Student: The lone cysteine of chorismate mutase from an Alphaproteobacteria bacterium lies in a mostly helical site. The target sequence is: MKILAPYRKRIDTLDREIIDLLRKRYDIIDEVSAIKEKENIAPVLQDRVDEVRENAANYAHDLGLDSDFIRSLWAQIIAHSCETEENFIQKARK

The starting design, a 90-residue minibinder, is: SRSARLRRAVEELMREARALNKEVVARGFRDGQYVVDAAELYIAVLNLKGVIRVQYPDPGNEGLSRDPEIRAEFAELRRRARAVRARLNQ

In silico complex, binder last:
Amino acid sequence: MKILAPYRKRIDTLDREIIDLLRKRYDIIDEVSAIKEKENIAPVLQDRVDEVRENAANYAHDLGLDSDFIRSLWAQIIAHSCETEENFIQKARK
Amino acid sequence: SRSARLRRAVEELMREARALNKEVVARGFRDGQYVVDAAELYIAVLNLKGVIRVQYPDPGNEGLSRDPEIRAEFAELRRRARAVRARLNQ
């Protein structure tokens, strides 16, 4: 639909910006993974995982976004972060 | 050995938790708490793997299979995996 084309372009731009920020977040996870492997540091406690997730949900609430949706999204972002760390450590030790 | 069996069992649980989390995500975000529960199970199993790696770096250390905290955590995560799987069938 031509009437929606300008809005679709605006959304596409924002989606790219969101993905760029996710890349930056995972760059930090990559750096942390290297430090943990080198220094033999214990994994992050699950209470820190809970804190990060709930902080995102609370900030979403402050912005008028659906906090339950953002909580779900951040749970998945964190799970992928942990998986990325595990994959890094497995490759480094082979 | 008993420690080798526990390491394999943790690896199998990790693969199950990963698969459960993928399946929950594929069904969509309609139940946000369910999505959180599946992600947290996977995170917790990955964390257990990491704890074992840090605390028992020598694969020959048979103290792993006798560690009561690790055994309790493994049993708990197995129970959580069964709960997530049961809900998938609803």

Tutor: All structures and binding effects here are predictions, and none is a measurement. Each variant changes the binder and is compared with the template, the best design so far. The starting design has no reliable bound pose.

Student: What do Tyr42Asn, Lys49His and Arg53Met do in helix 2?

Tutor: The variant ranks worse. Neither it nor the start docks convincingly, so there are no contacts to explain why.

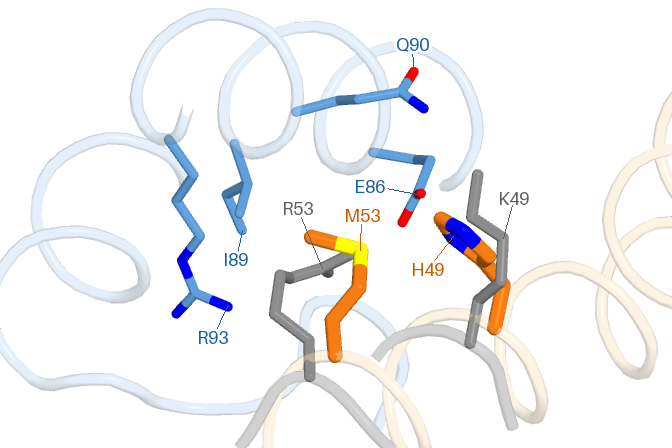
Arg53Met and Lys49His, with old side chains gray and new ones orange, near target Glu86, Ile89, Gln90 and Arg93 in blue. Each close-up shows one of several predicted models, with close polar atoms joined by dashes; the description keeps to bonds found in a majority of the models.

Student: And Gly32His, in the same helix?

Tutor: Predicted binding is far stronger, and this becomes the template. A defined pose appears, with His32 resting against target Asp68, Phe69 and Ser72. The ring probably supplies packing that glycine cannot, and replacing a flexible glycine may also steady the helix.

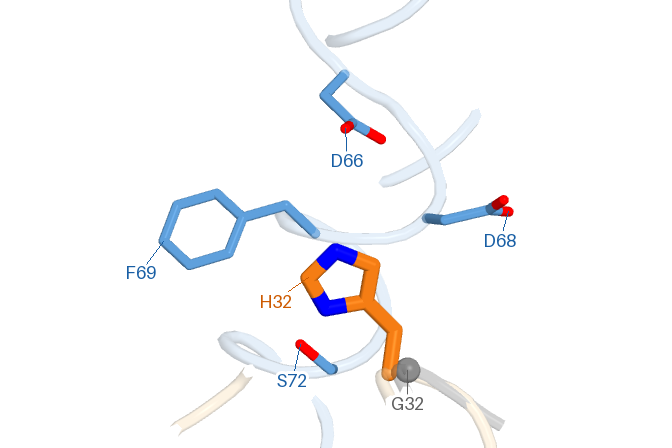
Gly32His beside target Asp66, Asp68, Phe69 and Ser72.

Student: What about Phe29Asp in the loop, with Glu40Lys and Val54Pro in helix 2?

Tutor: The calculation disfavors them. Asp29 loses the phenylalanine's packing against target Phe69, Ser72 and Gln76, and Pro54 leaves target Asn40 and Ala42. Glu40 has a hydrogen bond to target Gln46 and a salt bridge to target Arg53, whereas lysine puts a like charge beside that arginine. Any of these could contribute.

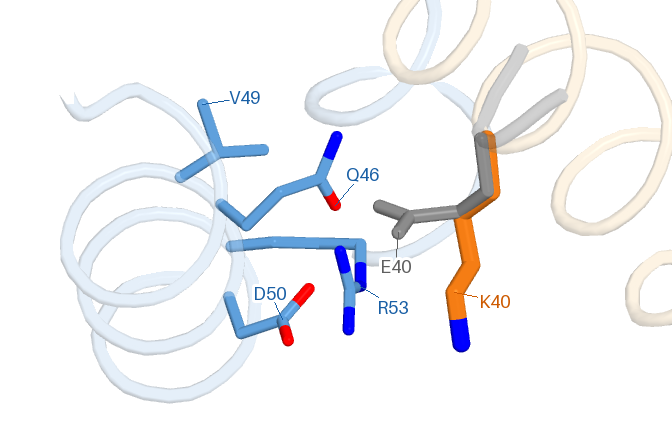
Glu40Lys among target Gln46, Val49, Asp50 and Arg53.

Student: How do Glu40Met and Asn47His in helix 2 fare with Arg78Lys in helix 4?

Tutor: They rank far worse. The template's Glu40 makes its polar contacts, Asn47 touches target Val44, and Arg78 has no lasting partner. The variant has no dependable pose, which leaves the cause open.

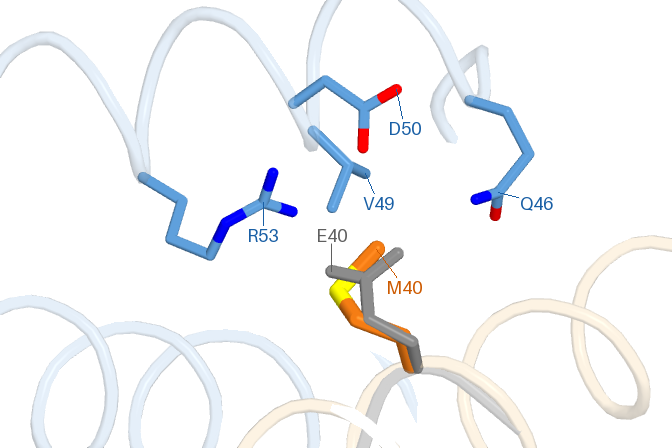
Glu40Met near target Gln46, Val49, Asp50 and Arg53.

Student: Suppose Glu40Met and Asn47His come with Gly63Lys, in helix 3?

Tutor: That is strongly disfavored too. Met40 exchanges the polar contacts for packing against target Val49, while His47 meets target Pro43 and hydrogen-bonds to the Val44 backbone. Position 63 stays off the interface. Elsewhere, binder Phe29 and Val35 lose interactions with target Gln76, and Val36 leaves target Ala75, which may outweigh the gains.

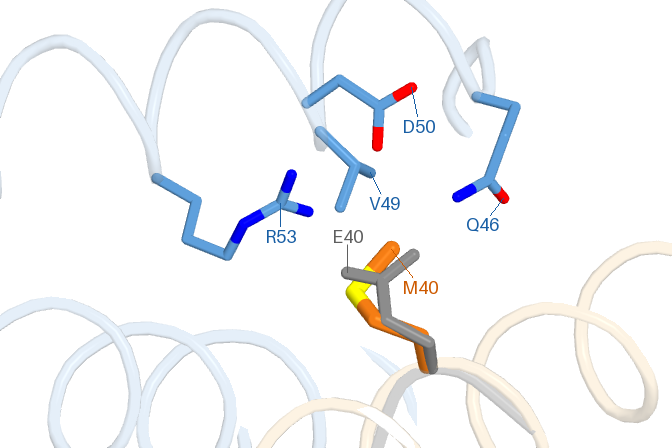
Glu40Met with target Gln46, Val49, Asp50 and Arg53.

Student: What comes of Tyr42Phe, Ile43Val and Gly50Met, all in helix 2?

Tutor: Predicted binding is far weaker, and the pose becomes uncertain. Phenylalanine lacks the hydroxyl that lets Tyr42 hydrogen-bond to target Glu83. Valine shortens Ile43, which nestles among target Val49, Ile78, Ala79 and the cysteine, Cys82. Methionine adds bulk where Gly50 grazes target Pro43. These effects cannot be separated.

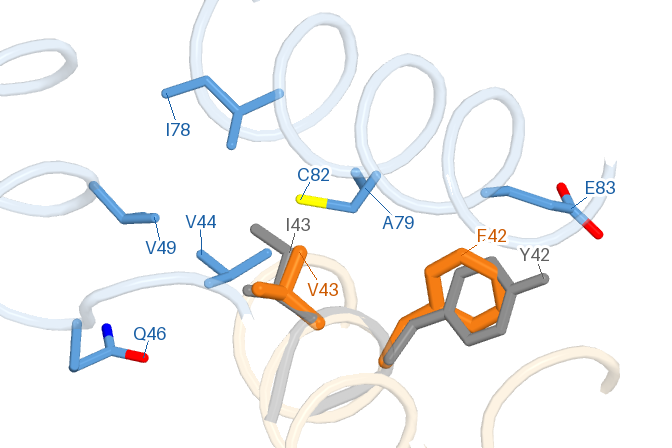
Ile43Val and Tyr42Phe by target Val49, Ile78, Ala79, Cys82 and Glu83.

Student: And Ile43Val alongside Glu40Asp and Asn47Tyr?

Tutor: The set is predicted to be about neutral, so the template stays. Val43 keeps the isoleucine's partners. Asp40 retains the salt bridge to target Arg53 but not the hydrogen bond to Gln46, and Tyr47 reaches target Pro43 as well as Val44. Valine thus seems tolerable at 43, at least in this company.

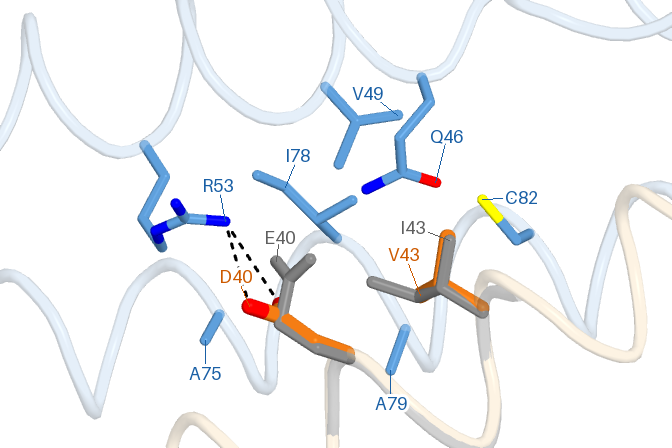
Ile43Val and Glu40Asp near target Gln46, Val49, Arg53, Ile78 and Cys82.

Student: What about Asn21Gln in helix 1, with Phe29Leu and Arg53Tyr?

Tutor: The calculation strongly disfavors them and finds no trustworthy pose. All replace interface residues: Asn21 hydrogen-bonds to target Gln76, Phe29 lies against that same glutamine, and binder Arg53 forms a salt bridge with target Glu86. No single change can be blamed.

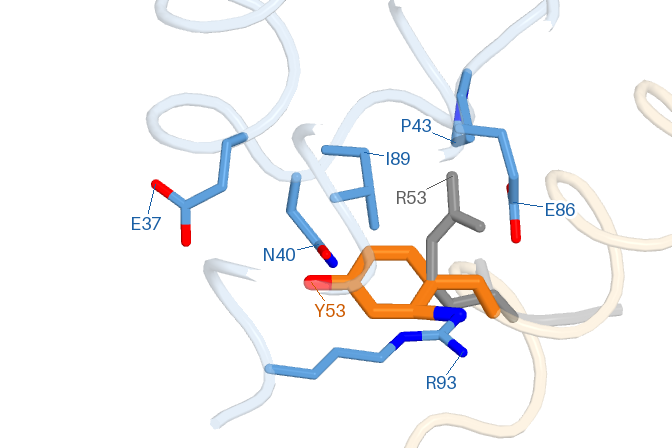
Binder Arg53Tyr near target Glu86, Ile89 and Arg93.

Student: What does Glu40Met do alone?

Tutor: It ranks far worse. Methionine touches target Val49 but gives up the bonds to target Gln46 and Arg53, and binder Val36 slips off target Ala75. On this template, new hydrogen bonds from binder His32 and Asn47 apparently fail to compensate.

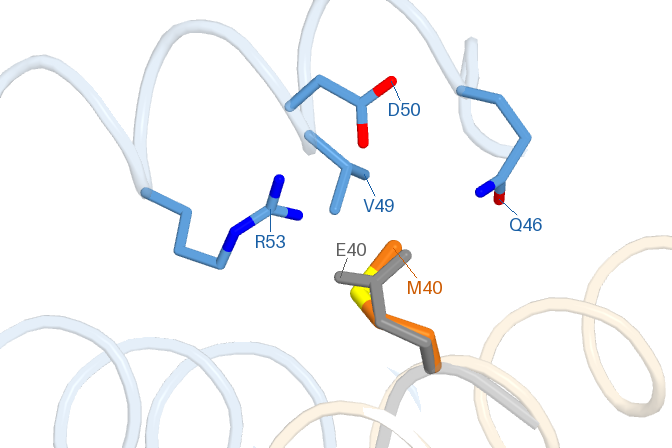
Glu40Met beside target Gln46, Val49, Asp50 and Arg53.

Student: And Glu40Met paired with Arg30Val in the loop?

Tutor: The pair is predicted to be deleterious. Met40 now lies against target Val49 and Arg53, without the glutamate's polar bonds. Neither residue at 30 holds the target, but neighboring Phe29 loses its packing, so the loop may have shifted.

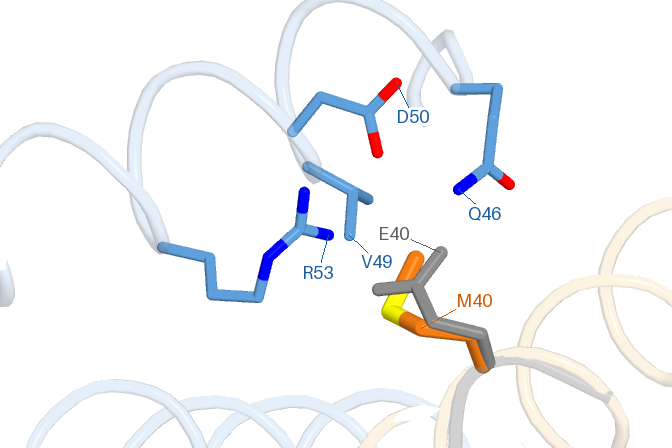
Glu40Met among target Gln46, Val49, Asp50 and Arg53.

Student: How about Arg30Val with Tyr34Leu and Asn47His in helix 2?

Tutor: This variant is favored, and all three changes enter the template. His47 leans on target Pro43, where asparagine touches Val44. Positions 30 and 34 make no persistent target contact before or after. A ring against proline is plausible packing, but the gain could also arise within the binder.

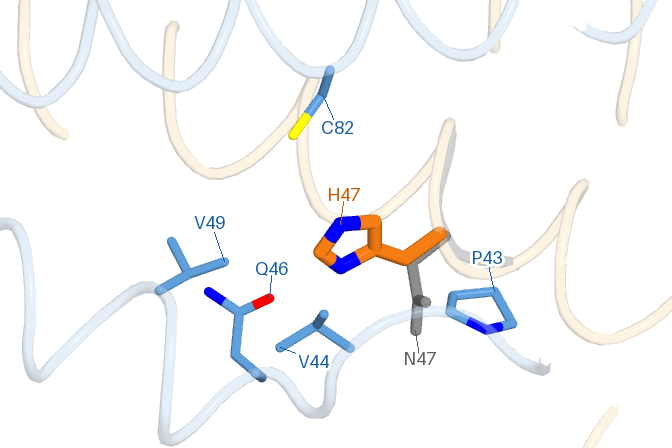
Asn47His near target Pro43, Val44 and Gln46.

Student: What happens with binder Arg53Leu alone?

Tutor: Predicted binding is weaker. Arginine pairs with target Glu86 and lies along Ile89 and Arg93, whereas leucine only brushes the latter two. Length and positive charge seem useful here, despite the like charge of target Arg93.

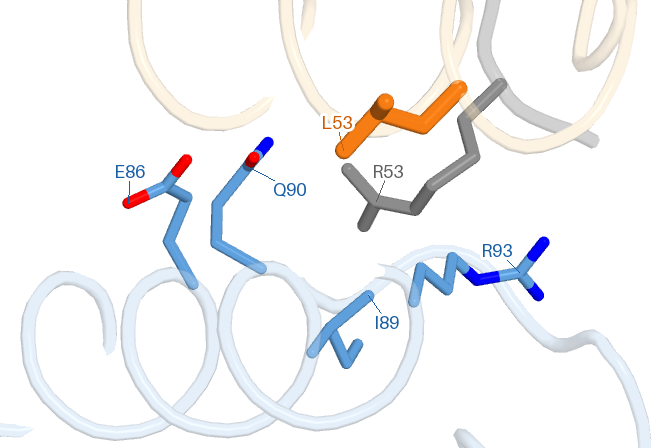
Binder Arg53Leu beside target Glu86, Ile89, Gln90 and Arg93.

Student: And Phe29Glu, Tyr42Met and His47Val together?

Tutor: They rank far worse. Glu29 abandons the patch around target Phe69. Met42 touches target Ala79 and Glu83 without the tyrosine's hydrogen bond, and Val47 leaves target Pro43, scarcely reaching Val44. Each change removes a ring from the interface, so the cost may be shared.

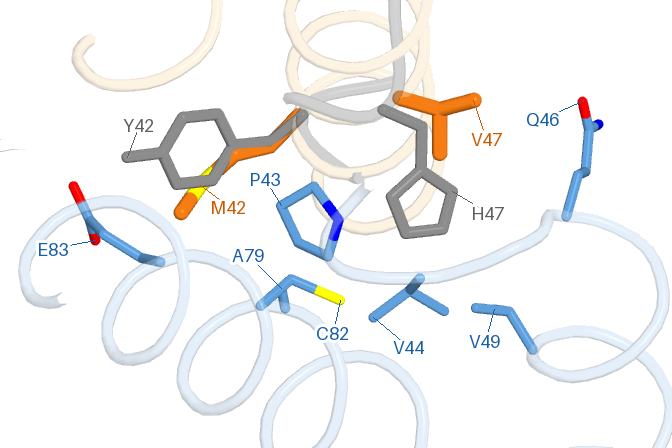
Tyr42Met and His47Val with target Pro43, Val44, Ala79 and Glu83.

Student: What of His32Ile, Ala39Ser and His47Met, along helix 2?

Tutor: They are predicted to be strongly deleterious. Ile32 still meets target Asp68 and Phe69, and Ser39 still meets target Ala75 and Gln76, while Met47 moves from target Pro43 to Val44 and Gln46. Those contacts explain little, though losses at binder Val36, Glu40 and Lys49 suggest that the helix sits differently.

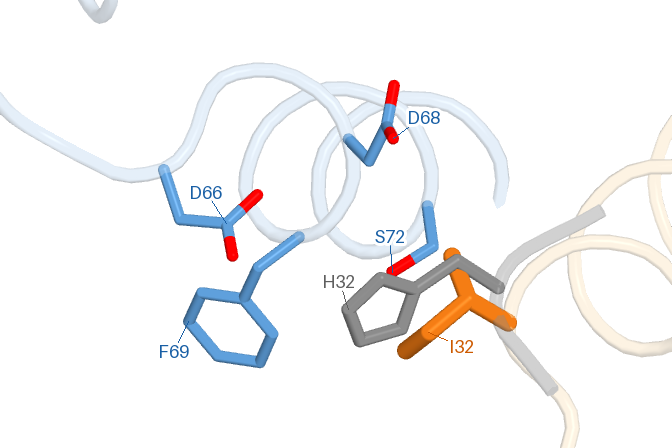
His32Ile by target Asp66, Asp68, Phe69 and Ser72.

Student: What does the charge reversal Lys49Glu do?

Tutor: It is disfavored by the calculation. Lysine forms a salt bridge with target Glu86, while glutamate sets a negative charge beside it. Repulsion probably outweighs a new hydrogen bond to target Gln90, and packing against target Pro43 is lost too.

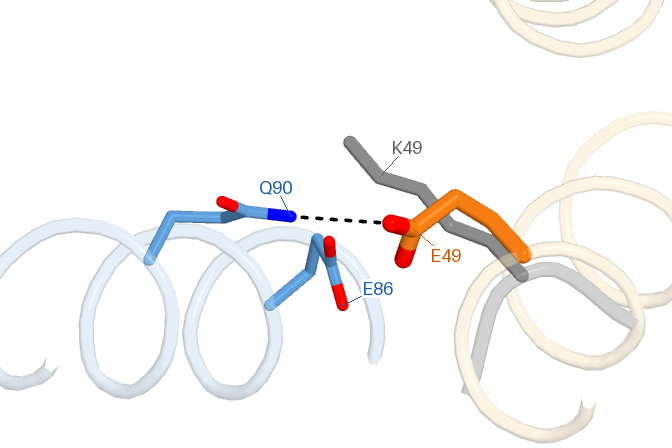
Lys49Glu near target Glu86 and Gln90.

Student: And Val36Tyr, in helix 2?

Tutor: It ranks worse. Valine fits against target Arg71, Ser72 and Ala75. Tyrosine keeps Arg71 and hydrogen-bonds to target Arg53, but leaves the other two, and binder Glu40 loses its bond to target Gln46. The ring may be too large for this spot.

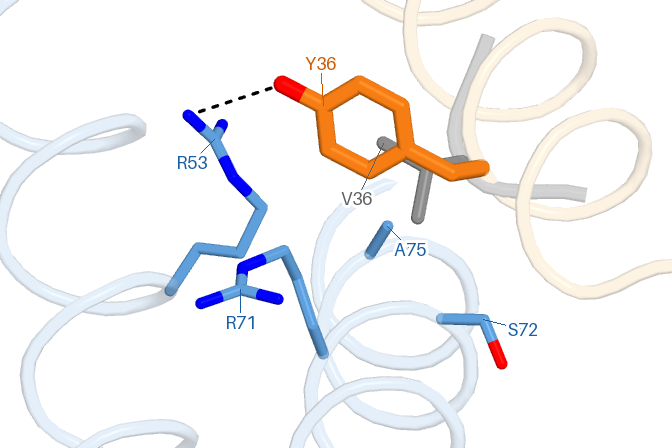
Val36Tyr among target Arg53, Arg71, Ser72 and Ala75.

Student: How does Val25Leu in helix 1 fare with Phe29Val and His32Phe?

Tutor: Predicted binding is much weaker, with no credible pose. In the template, these neighbors together cover target Asp68, Phe69, Ser72 and Gln76. All the replacements are hydrophobic, which suggests that this patch needs a particular fit beyond greasiness.

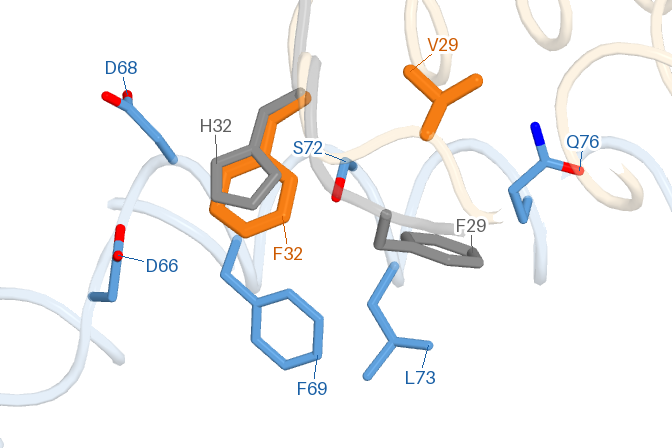
His32Phe and Phe29Val, laid onto the template's pose, near target Asp68, Phe69, Ser72 and Gln76.

Student: What about Glu40Met with Glu73Arg, in helix 4?

Tutor: The pair is predicted to be beneficial and becomes the template. Met40 lies against target Val49 and Arg53, giving up the glutamate's polar bonds but also its like charge near target Asp50. Position 73 has no stable target contact either way. Since Glu40Met alone is strongly disfavored on the earlier template, its contacts do not explain the gain. Arg73, the changes inherited at 30, 34 and 47, or both may matter.

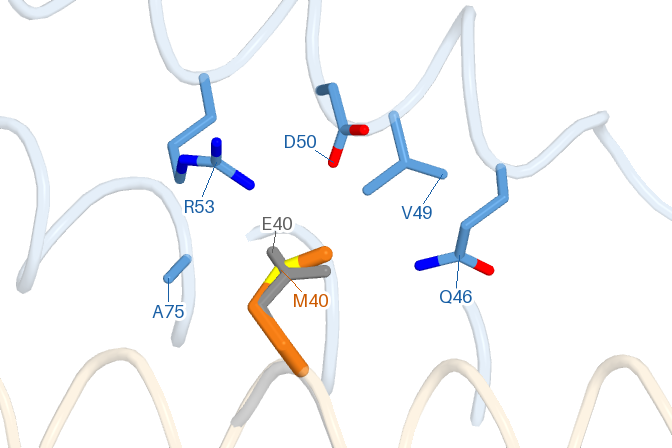
Glu40Met with target Gln46, Val49, Asp50, Arg53 and Ala75.

Student: And Met40Tyr?

Tutor: The calculation disfavors it. Tyrosine keeps the methionine's partners, reaches target Gln46 and Ala75, and hydrogen-bonds to target Asp50 and Arg53. Binder Val36 loses target Ala75, however, perhaps crowded out by the ring. Added contacts need not mean a better fit.

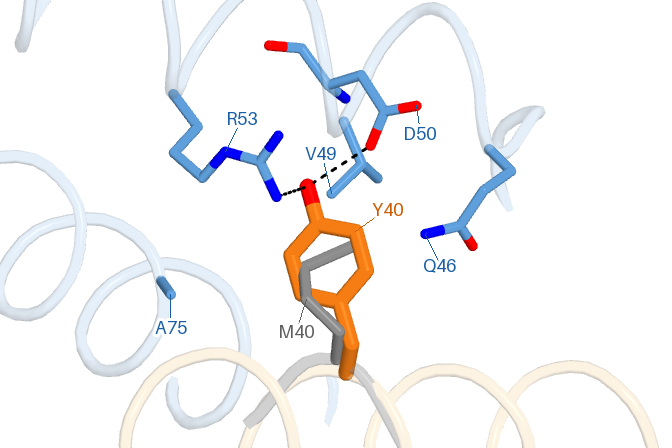
Met40Tyr among target Gln46, Val49, Asp50, Arg53 and Ala75.

Student: Which design is best overall?

Tutor: The one carrying Arg30Val, Gly32His, Tyr34Leu, Glu40Met, Asn47His and Glu73Arg. It ranks far better than the start and has a confidently predicted interface. Its sequence is: SRSARLRRAVEELMREARALNKEVVARGFVDHQLVVDAAMLYIAVLHLKGVIRVQYPDPGNEGLSRDPEIRARFAELRRRARAVRARLNQ

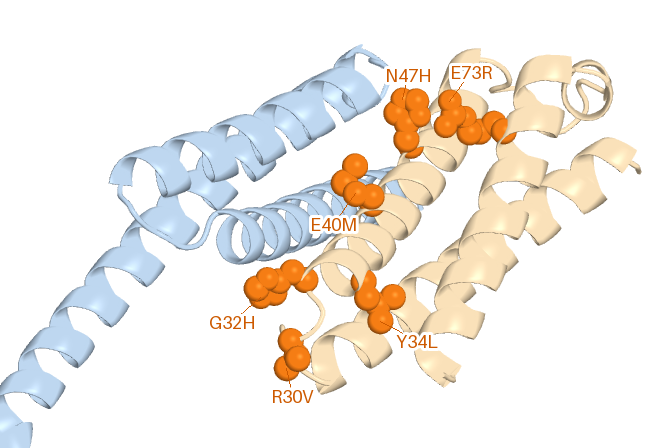
The whole final complex, with the target pale blue, the binder pale orange and side chains that differ from the start as orange spheres.

Student: So what does this target want from a binder?

Tutor: The predictions favor helix 2 lying along the site, with His32, the clearest single gain, against target Asp68, Phe69 and Ser72. Nearby, binder Asn21, Val25, aromatic Phe29 and Val35 gather around target Gln76. Compact Val36 and Ala39 sit against target Ala75, hydrophobic Ile43 and Leu46 cover target Cys82, and His47 meets target Pro43. The acidic stretch suits donors and positive charges: binder Tyr42 and Arg18 for target Glu83, and binder Lys49 and Arg53 for target Glu86.

Binder position 40 depends on context, with glutamate preferred on an earlier template and methionine favored only alongside the other retained changes. Single changes argue against tyrosine at 36 or 40, glutamate at 49 and leucine at 53. Every variant replacing Phe29 or Tyr42 also ranks worse, though always with other changes, so the predictions support keeping those rings less directly.